Shaping an antibody Fv against a ParE toxin

A tyrosine sits on a helix rich in acidic side chains in ParE, the toxin of the type II toxin-antitoxin system parDE from Chitinophaga. The surface around it is the target for an antibody Fv. All structures and binding effects described here come from computational prediction, not laboratory tests.

Target: MSYTIAYQKVAIEEYELAIDWYAERSEQAAENLVIAIKEKLDLLRTEPDRYRKTYRQFREVALKKYPYSIVYFINEADKMVIITSIYHHKRSPLNKYKKK

Starting Fv: VH: QVQLQESGPGLVKPSETLSVTCTVSGGDISAEGAEHGWIRQPPGKGLEWIGSIYSDGSTYYNPSLKSRVTISVDTSKNQFSLKLSSVTAADTAVYYCARDREYPSLFSEGLIPTGFRHWGQGTLVTVSS VL: DIQMTQSPSTLSASVGDSVTITCRASQSNDAGLAWYQQKPGKAPKLLIYKASRPASGVPSRFSGSGSGTEFTLTISSLQPDDFATYYCQQKYGNLYTFGQGTKLEIK

In silico complex, binder last:
Amino acid sequence: MSYTIAYQKVAIEEYELAIDWYAERSEQAAENLVIAIKEKLDLLRTEPDRYRKTYRQFREVALKKYPYSIVYFINEADKMVIITSIYHHKRSPLNKYKKK
Amino acid sequence: QVQLQESGPGLVKPSETLSVTCTVSGGDISAEGAEHGWIRQPPGKGLEWIGSIYSDGSTYYNPSLKSRVTISVDTSKNQFSLKLSSVTAADTAVYYCARDREYPSLFSEGLIPTGFRHWGQGTLVTVSS
Amino acid sequence: DIQMTQSPSTLSASVGDSVTITCRASQSNDAGLAWYQQKPGKAPKLLIYKASRPASGVPSRFSGSGSGTEFTLTISSLQPDDFATYYCQQKYGNLYTFGQGTKLEIK
């Protein structure tokens, strides 16, 4: 069974800022970050409940070798995974689940 | 970090071909999503985009210059070059090479659009007898 | 083709001021709109892309806004290092067009 992935606006912005930060410093690191994110998204398409809830309906999966986690929830009725944040671990946790 | 360096003759005679080469280090000229461009600036004047070449080999040129411009790549040397034919004094300018690399978007099959992030220091090319 | 009109051509201001530079495009393309800073004898430096996205390392006092055919660069609380020439640039259909530039000078 395959889930469709959708993205909240803030998650798109956080991804682009993270890519930009690494691209200025090391294009290889930016490329590897894209790969790392896409590999986790592929897992979420097939096994979105693999990672346990961390707060209410939200789940998160940490990236190896990068200080980011993908924060998401599952809409079972529509078979969708909603990515709400590409969250940098050093940001305030009070902002992790805020809607924007 | 990506660095770009222009090289070439600083003096070109009228009616001849201007040629400048840019050497790229810290980044692969053939990297997916890479764009390499040439921009010029006549002394005391503004910037003018000349053209760009993409990693897939496609080229795009400023329509006002298109008939005289060729941009090419030498992947073995990690270099790209500008040739501008039939030059006049109006082509006297500082010539900059520039690079950007566009990465995949999450929500579409496209690339994240950006501007030129990396620039060479520029090289003055004077057209004079 | 895209025409870009940038105003003003010259802007005088003091340290601590806030200034706005305007760029008007003949065609709308927010995604391809960028702003650059250039100091004498130096290459341009990317400040803003996608009309409002600051490039990495750019101080927060630089902000871009606008949509459609009118775009602005705002520099709040000017610092001595901010006196330079600023260019807008649009990418439309794989073609680039620069504005003519705005020289920001000390009053």

Numbering runs sequentially along each chain. Binder residues are marked heavy or light, and unmarked residues belong to the target. Each candidate is compared with the parent, the best design so far.

The first candidate is heavy p.Arg101Leu/p.Pro104Tyr/p.Leu106Tyr/p.Arg117Asp, all in CDR-H3. In the parent, heavy Arg101 pairs with Glu27 and Glu31, heavy Pro104 meets Tyr15 and Val34, heavy Leu106 lies against Tyr7 and Tyr15, and heavy Arg117 pairs with Asp20. According to the prediction, these mutations make the binder far worse at holding the target. No reliable pose emerges. Removing two positive charges and adding a negative one probably suits this acidic surface poorly.

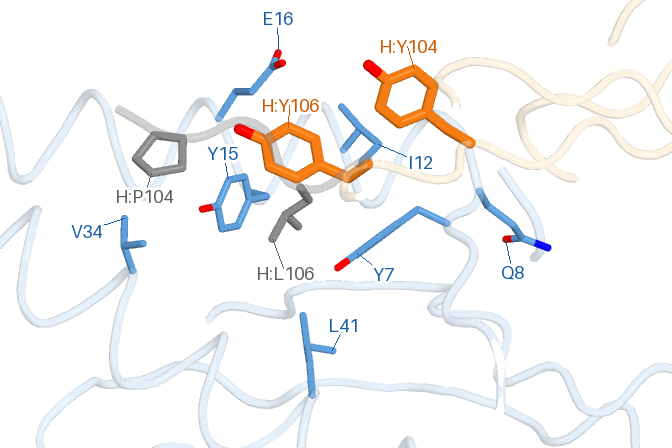
Heavy p.Leu106Tyr/p.Pro104Tyr near Tyr7, Tyr15 and Val34, with old side chains gray, new ones orange and target residues blue. Dashes in these pictures mark polar contacts in a single prediction; the description keeps to bonds found in a majority of the models.

Next come heavy p.His36Leu/p.Phe107Lys and light p.Ala55Arg. Heavy His36 makes no lasting target contact, heavy Phe107 rests on Tyr7 and Ile12, and light Ala55, in CDR-L2, grazes Asp20. This variant is predicted to bind far more strongly, and it becomes the parent. Light Arg55 forms a salt bridge with Glu24, heavy Lys107 keeps both contacts, and heavy Leu36 stays out of the interface. Better charge matching is a plausible cause, although no mutation is tested alone.

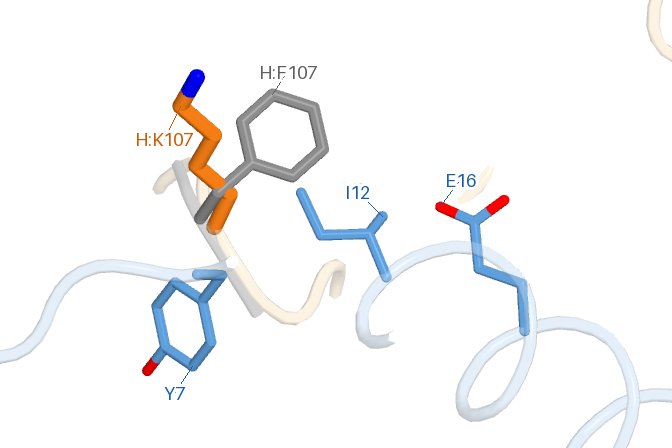
Heavy p.Phe107Lys near Tyr7, Ile12 and Glu16.

The binder is then altered by heavy p.Arg99Tyr/p.Arg101His/p.Pro104Arg and light p.Tyr49Arg. Both heavy arginines pair with Glu27, heavy Arg101 also with Glu31. Heavy Pro104 meets Tyr15 and Val34, and light framework Tyr49 hydrogen-bonds to Asp20. The predicted grip loosens greatly. Light Arg49 gains a salt bridge to Asp20, but heavy Tyr99 and His101 offer Glu27 only hydrogen bonds and packing. Losing both charges there may be the main cost.

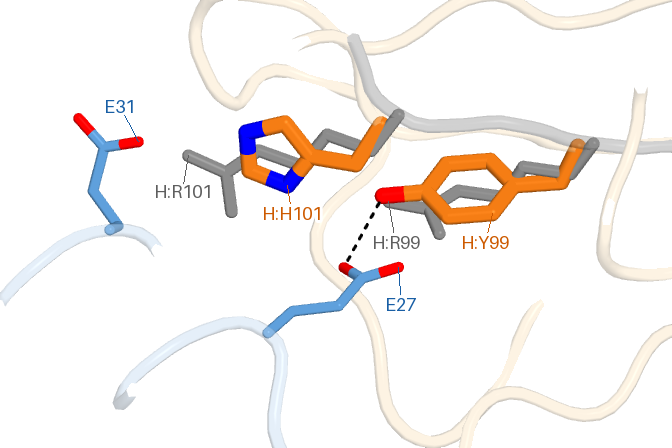
Heavy p.Arg101His/p.Arg99Tyr near Glu27 and Glu31.

Heavy p.Ile112Val/p.Arg117Ile and light p.Pro54Ala follow. Heavy Ile112 leans on Glu16, heavy Arg117 pairs with Asp20 and Glu24, and light Pro54 skims Asp20. The prediction makes this binder worse at holding the target. Heavy Val112 still reaches Glu16, while the other two positions lose contact. The missing salt bridges may contribute.

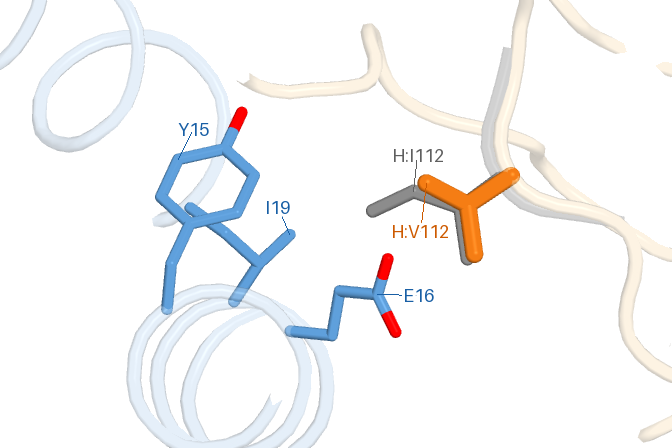
Heavy p.Ile112Val near Tyr15, Glu16 and Ile19.

Another candidate combines heavy p.Tyr103Leu/p.Leu106Phe/p.Arg117Lys with light p.Arg53Gln. Heavy Tyr103 covers Ile19, Ala23, Ala30 and Val34, and heavy Leu106 touches Tyr7, Ile12 and Tyr15. Heavy Arg117 pairs with Asp20 and Glu24, and light Arg53 with Glu16. Binding is expected to be much weaker than the parent's. Heavy Phe106 reaches further, to Ile37, Leu41 and Ile86 among others, but heavy Leu103 retains only Ala30, and the replaced arginines' salt bridges vanish. Extra packing in one place apparently cannot repay these losses.

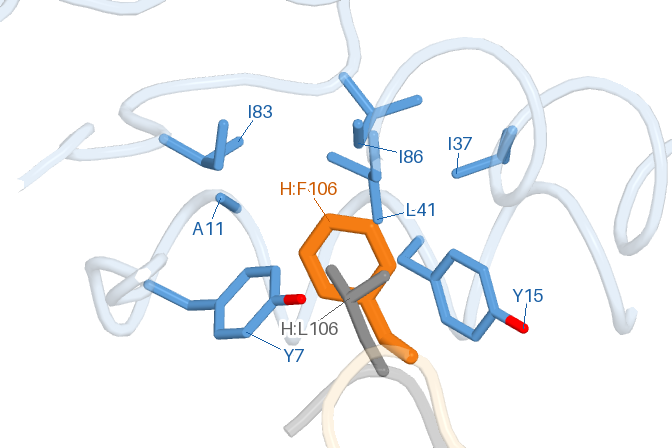
Heavy p.Leu106Phe among Tyr7, Tyr15, Ile37, Leu41 and Ile86.

Heavy p.Tyr103Asn/p.Pro104Met/p.Leu106Val and light p.Lys50Asn change three residues that pack against the nonpolar surface from Tyr7 to Val34, and a lysine paired with Glu16. The modelled grip is greatly loosened, and the complex has no dependable pose. Reduced nonpolar coverage and a lost charge could both be responsible.

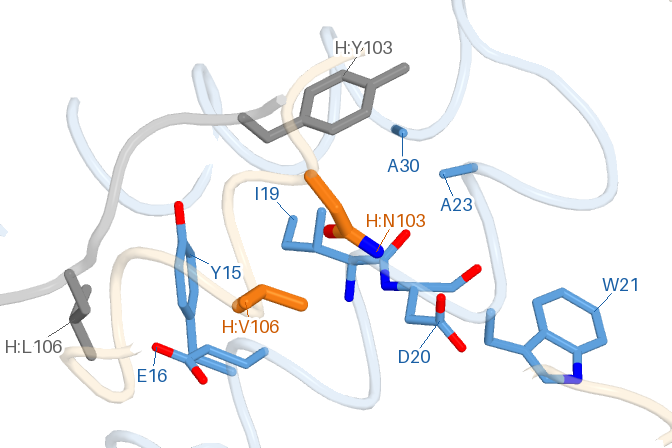
Heavy p.Tyr103Asn/p.Leu106Val, overlaid on the parent's pose, near Tyr15, Ile19, Ala23 and Ala30.

Heavy p.Arg99Gln replaces just one salt-bridge partner of Glu27. According to the prediction, the binder becomes worse at holding the target. Heavy Gln99 still hydrogen-bonds to Glu27, which suggests that a neutral hydrogen bond alone does not replace the charge pair.

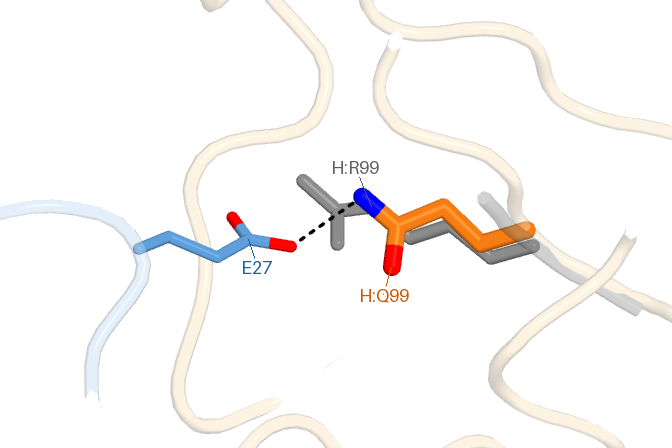
Heavy p.Arg99Gln beside Glu27.

Heavy p.Tyr103Phe removes the hydroxyl from the ring covering Ile19, Ala23, Ala30 and Val34. The variant is expected to bind on a par with the parent, which is retained. Heavy Phe103 keeps these contacts and also touches Glu27 and Glu31, so the hydroxyl seems dispensable.

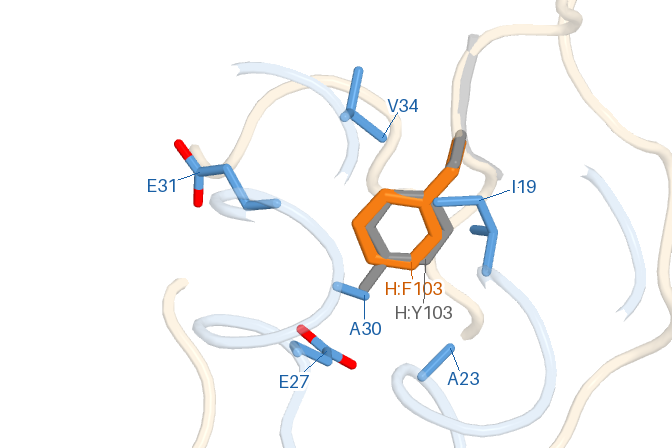
Heavy p.Tyr103Phe among Ile19, Ala23, Ala30 and Val34.

Heavy p.Tyr103Leu, now alone, exchanges that same ring for a branched aliphatic side chain. The computed grip loosens sharply. Heavy Leu103 reaches only Ile19. Hydrophobicity is evidently not enough: the patch seems to need a broad, flat ring to span it.

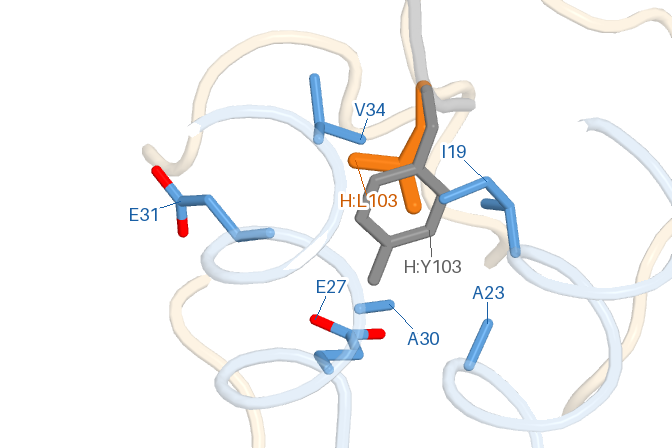
Heavy p.Tyr103Leu near Ile19, Ala23, Ala30 and Val34.

The next candidate carries heavy p.Leu106Ser/p.Ile112Phe and light p.Arg53Asp/p.Ser56Pro. Heavy Leu106 touches Tyr7, Ile12 and Tyr15, heavy Ile112 and light Arg53 meet Glu16, and light Ser56 hydrogen-bonds to Asp20 and Arg25. The prediction makes it far worse at holding the target, with no trustworthy pose. A small polar residue on a nonpolar surface and an aspartate facing Glu16 are both likely liabilities.

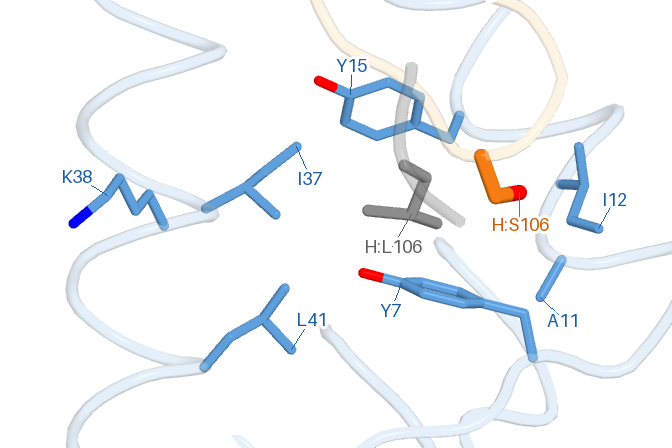
Heavy p.Leu106Ser near Tyr7, Ile12, Tyr15 and Leu41.

Heavy p.Leu106Ile moves the branch point of the side chain resting on Tyr7, Ile12 and Tyr15. This variant is predicted to bind more strongly, and it becomes the parent. Heavy Ile106 keeps those contacts, adds Ile86 and makes a backbone hydrogen bond with Tyr7. Since the isomers are equal in size, shape probably explains the gain.

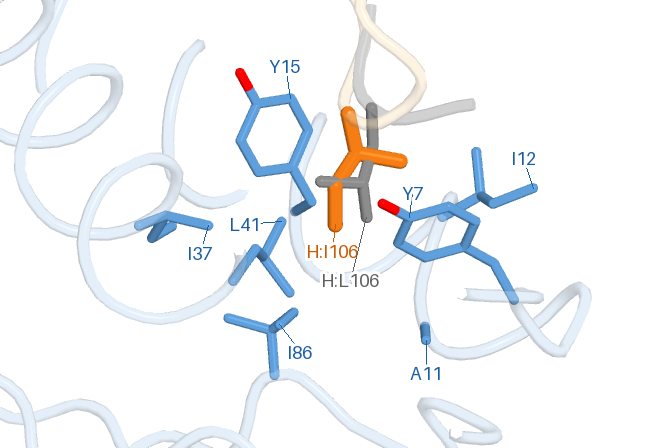
Heavy p.Leu106Ile among Tyr7, Ile12, Tyr15 and Ile86.

The binder is next altered by heavy p.Arg101His/p.Tyr103Ser/p.Pro104Glu and light p.Arg55Tyr. Heavy Arg101 pairs with Glu27 and Glu31, heavy Tyr103 spans its patch, heavy Pro104 meets Tyr15 and Val34, and light Arg55 pairs with Glu24. Its predicted grip is greatly loosened, and no pose is credible. Losing the ring may suffice, and the shift toward negative charge probably adds to the damage.

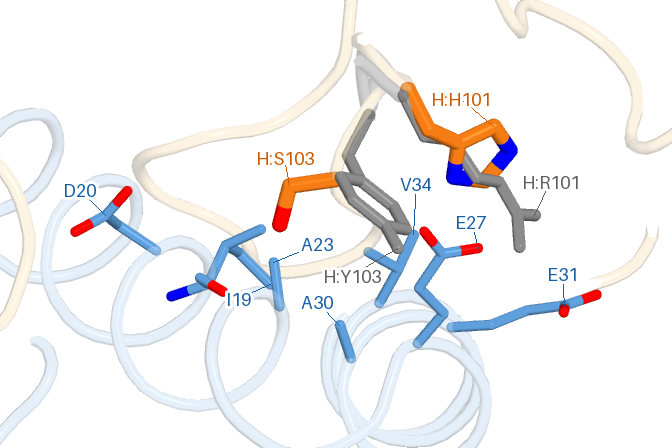
Heavy p.Tyr103Ser/p.Arg101His, overlaid on the parent's pose, near Ile19, Glu27, Glu31 and Val34.

Heavy p.Arg101Lys/p.Pro104Lys/p.Gly115Pro/p.Arg117Lys stays within CDR-H3. Heavy Arg101 pairs with Glu27 and Glu31, heavy Pro104 meets Tyr15 and Val34, heavy Gly115 has no stable contact, and heavy Arg117 pairs with Asp20. According to the prediction, this binder holds the target better, and it becomes the parent. Heavy Lys101 keeps the Glu31 bridge, heavy Lys104 keeps a backbone hydrogen bond to Tyr15, and heavy Lys117 merely brushes Glu24. Nearby, heavy Ser105 hydrogen-bonds to Lys38 and heavy Ile106 reaches Ile37. With salt bridges lost, the contacts explain the gain poorly; added charge or loop stiffening by heavy Pro115 might help.

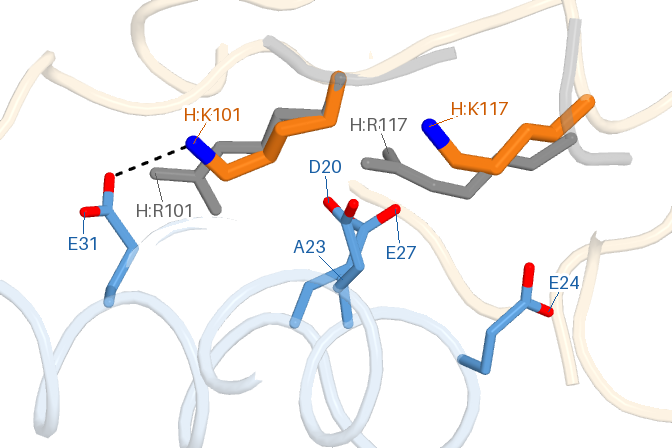
Heavy p.Arg101Lys/p.Arg117Lys near Asp20, Glu24, Glu27 and Glu31.

Heavy p.Lys104Ile changes the residue whose backbone bonds to Tyr15. The variant is predicted to bind more weakly than the parent. That bond survives, but heavy Ser105 loses Lys38 and heavy Ile106 loses Ile37. The side chain may act indirectly, through charge or the seating of the loop.

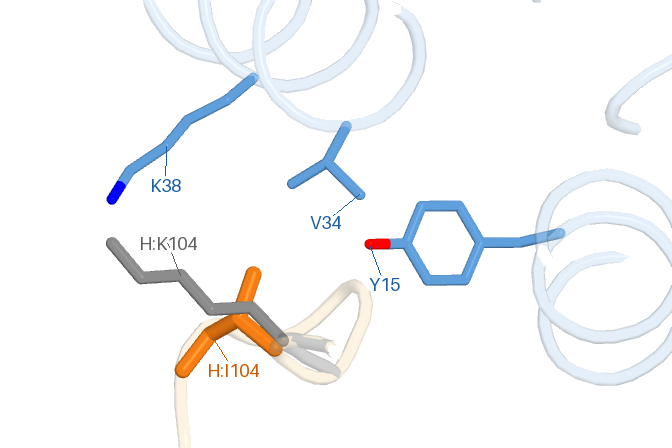
Heavy p.Lys104Ile near Tyr15, Val34 and Lys38.

Light p.Lys91Arg alters a CDR-L3 residue with no persistent target contact. The predicted grip stays about as it was, and the parent is kept. Light Arg91 also stays clear of the target, as fits a conservative exchange of like charges.

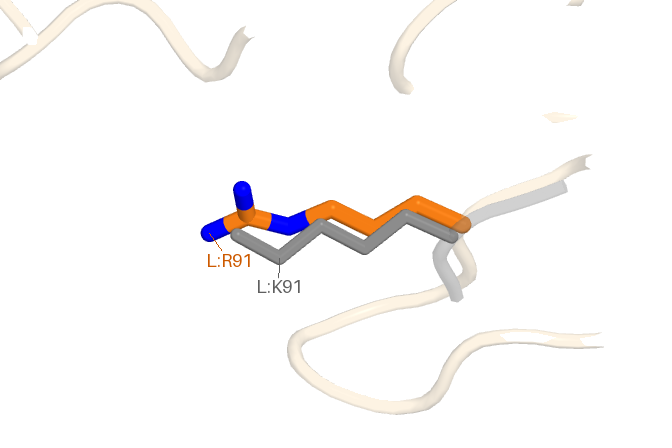
Close-up of light p.Lys91Arg, with no target residue near enough to draw.

Heavy p.Tyr103Thr/p.Ile106Met and light p.Tyr49Phe come next. Heavy Tyr103 covers its patch, heavy Ile106 nestles among Tyr7, Ile12, Tyr15, Ile37, Leu41 and Ile86, and light Tyr49 hydrogen-bonds to Asp20. The prediction makes this binder far worse at holding the target and yields no reliable pose. Loss of the heavy Tyr103 ring is again a likely cause, so the other mutations cannot be judged separately.

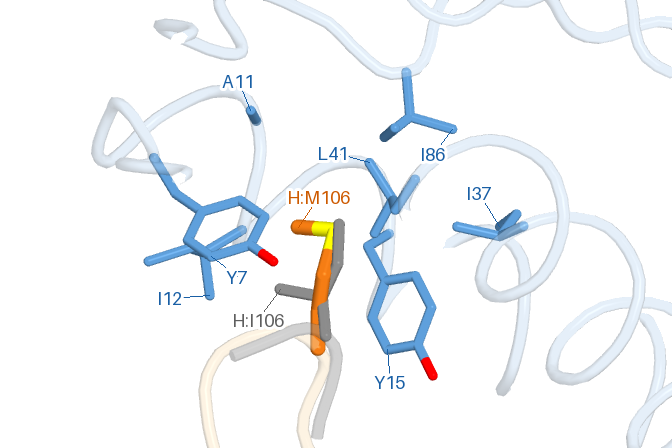
Heavy p.Ile106Met among Tyr7, Tyr15, Ile37, Leu41 and Ile86.

Heavy p.Arg99Gly removes a side chain paired with Glu27. Binding is expected to be weaker than the parent's. Heavy Gly99 makes no lasting contact, again suggesting that Glu27 needs a good partner here.

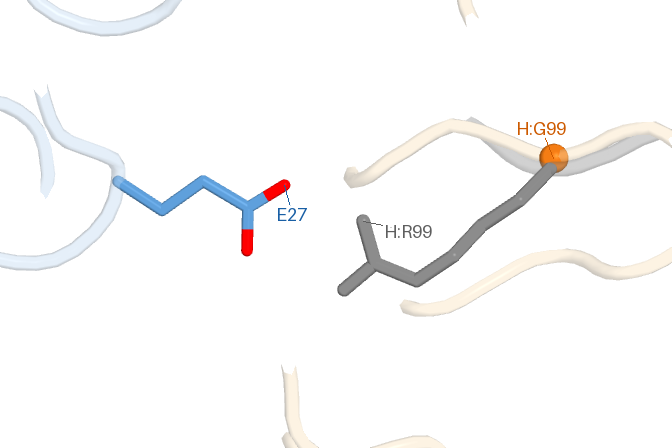
Heavy p.Arg99Gly near Glu27.

The binder is also altered by heavy p.Arg99Tyr and light p.Arg53Thr/p.Ser56Asp. Heavy Arg99 pairs with Glu27, light Arg53 pairs with Glu16 and Asp20, and light Ser56 lies at the edge of Glu24 and Arg25. The modelled grip is essentially unchanged, and the parent stands. Heavy Tyr99 both packs against Glu27 and hydrogen-bonds to it, light Thr53 only grazes Leu17, and light Asp56 forms a salt bridge with Arg25. The new contacts may offset the lost ones.

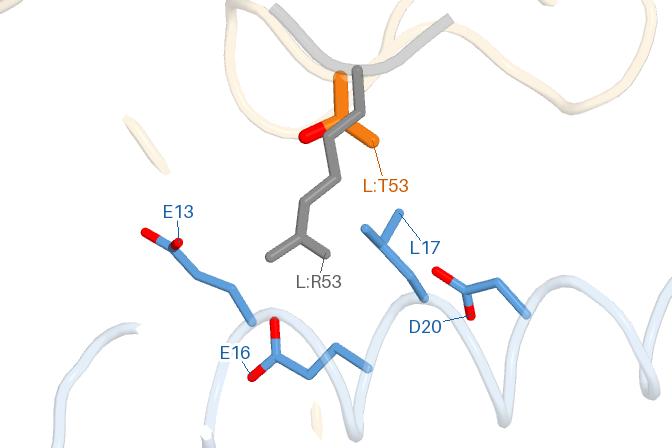
Light p.Arg53Thr near Glu13, Glu16, Leu17 and Asp20.

The best design overall carries heavy p.His36Leu/p.Arg101Lys/p.Pro104Lys/p.Leu106Ile/p.Phe107Lys/p.Gly115Pro/p.Arg117Lys and light p.Ala55Arg. It is predicted to bind far better than the starting Fv, with a confidently modelled interface.

Final Fv: VH: QVQLQESGPGLVKPSETLSVTCTVSGGDISAEGAELGWIRQPPGKGLEWIGSIYSDGSTYYNPSLKSRVTISVDTSKNQFSLKLSSVTAADTAVYYCARDKEYKSIKSEGLIPTPFKHWGQGTLVTVSS VL: DIQMTQSPSTLSASVGDSVTITCRASQSNDAGLAWYQQKPGKAPKLLIYKASRPRSGVPSRFSGSGSGTEFTLTISSLQPDDFATYYCQQKYGNLYTFGQGTKLEIK

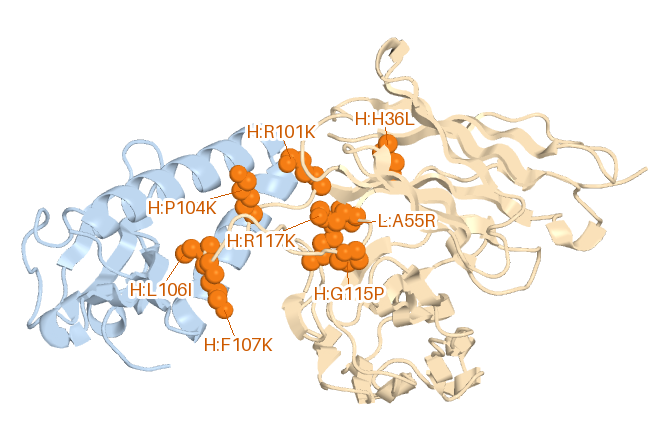
The final complex, with the target pale blue, the binder pale orange and side chains that differ from the start as orange spheres.

For this target, the predictions favor two nonpolar anchors in CDR-H3. Heavy position 103 needs an aromatic ring, tyrosine or phenylalanine, across Ile19, Ala23, Ala30 and Val34. At heavy 106, isoleucine suits the pocket around Tyr7, Tyr15 and Ile86 better than leucine does.

Around these anchors, the predictions favor positive charge: arginine at heavy 99 for Glu27 and lysine over isoleucine at heavy 104. With less direct evidence, they also favor a basic residue at heavy 101 for Glu31 and arginines at light 53 and 55 for Glu16, Asp20 and Glu24. They argue against shrinking the aromatic anchor, removing salt bridges without compensation, and facing the target's carboxylates with acidic side chains. An added acid appears tolerable at light 56, where it can meet Arg25.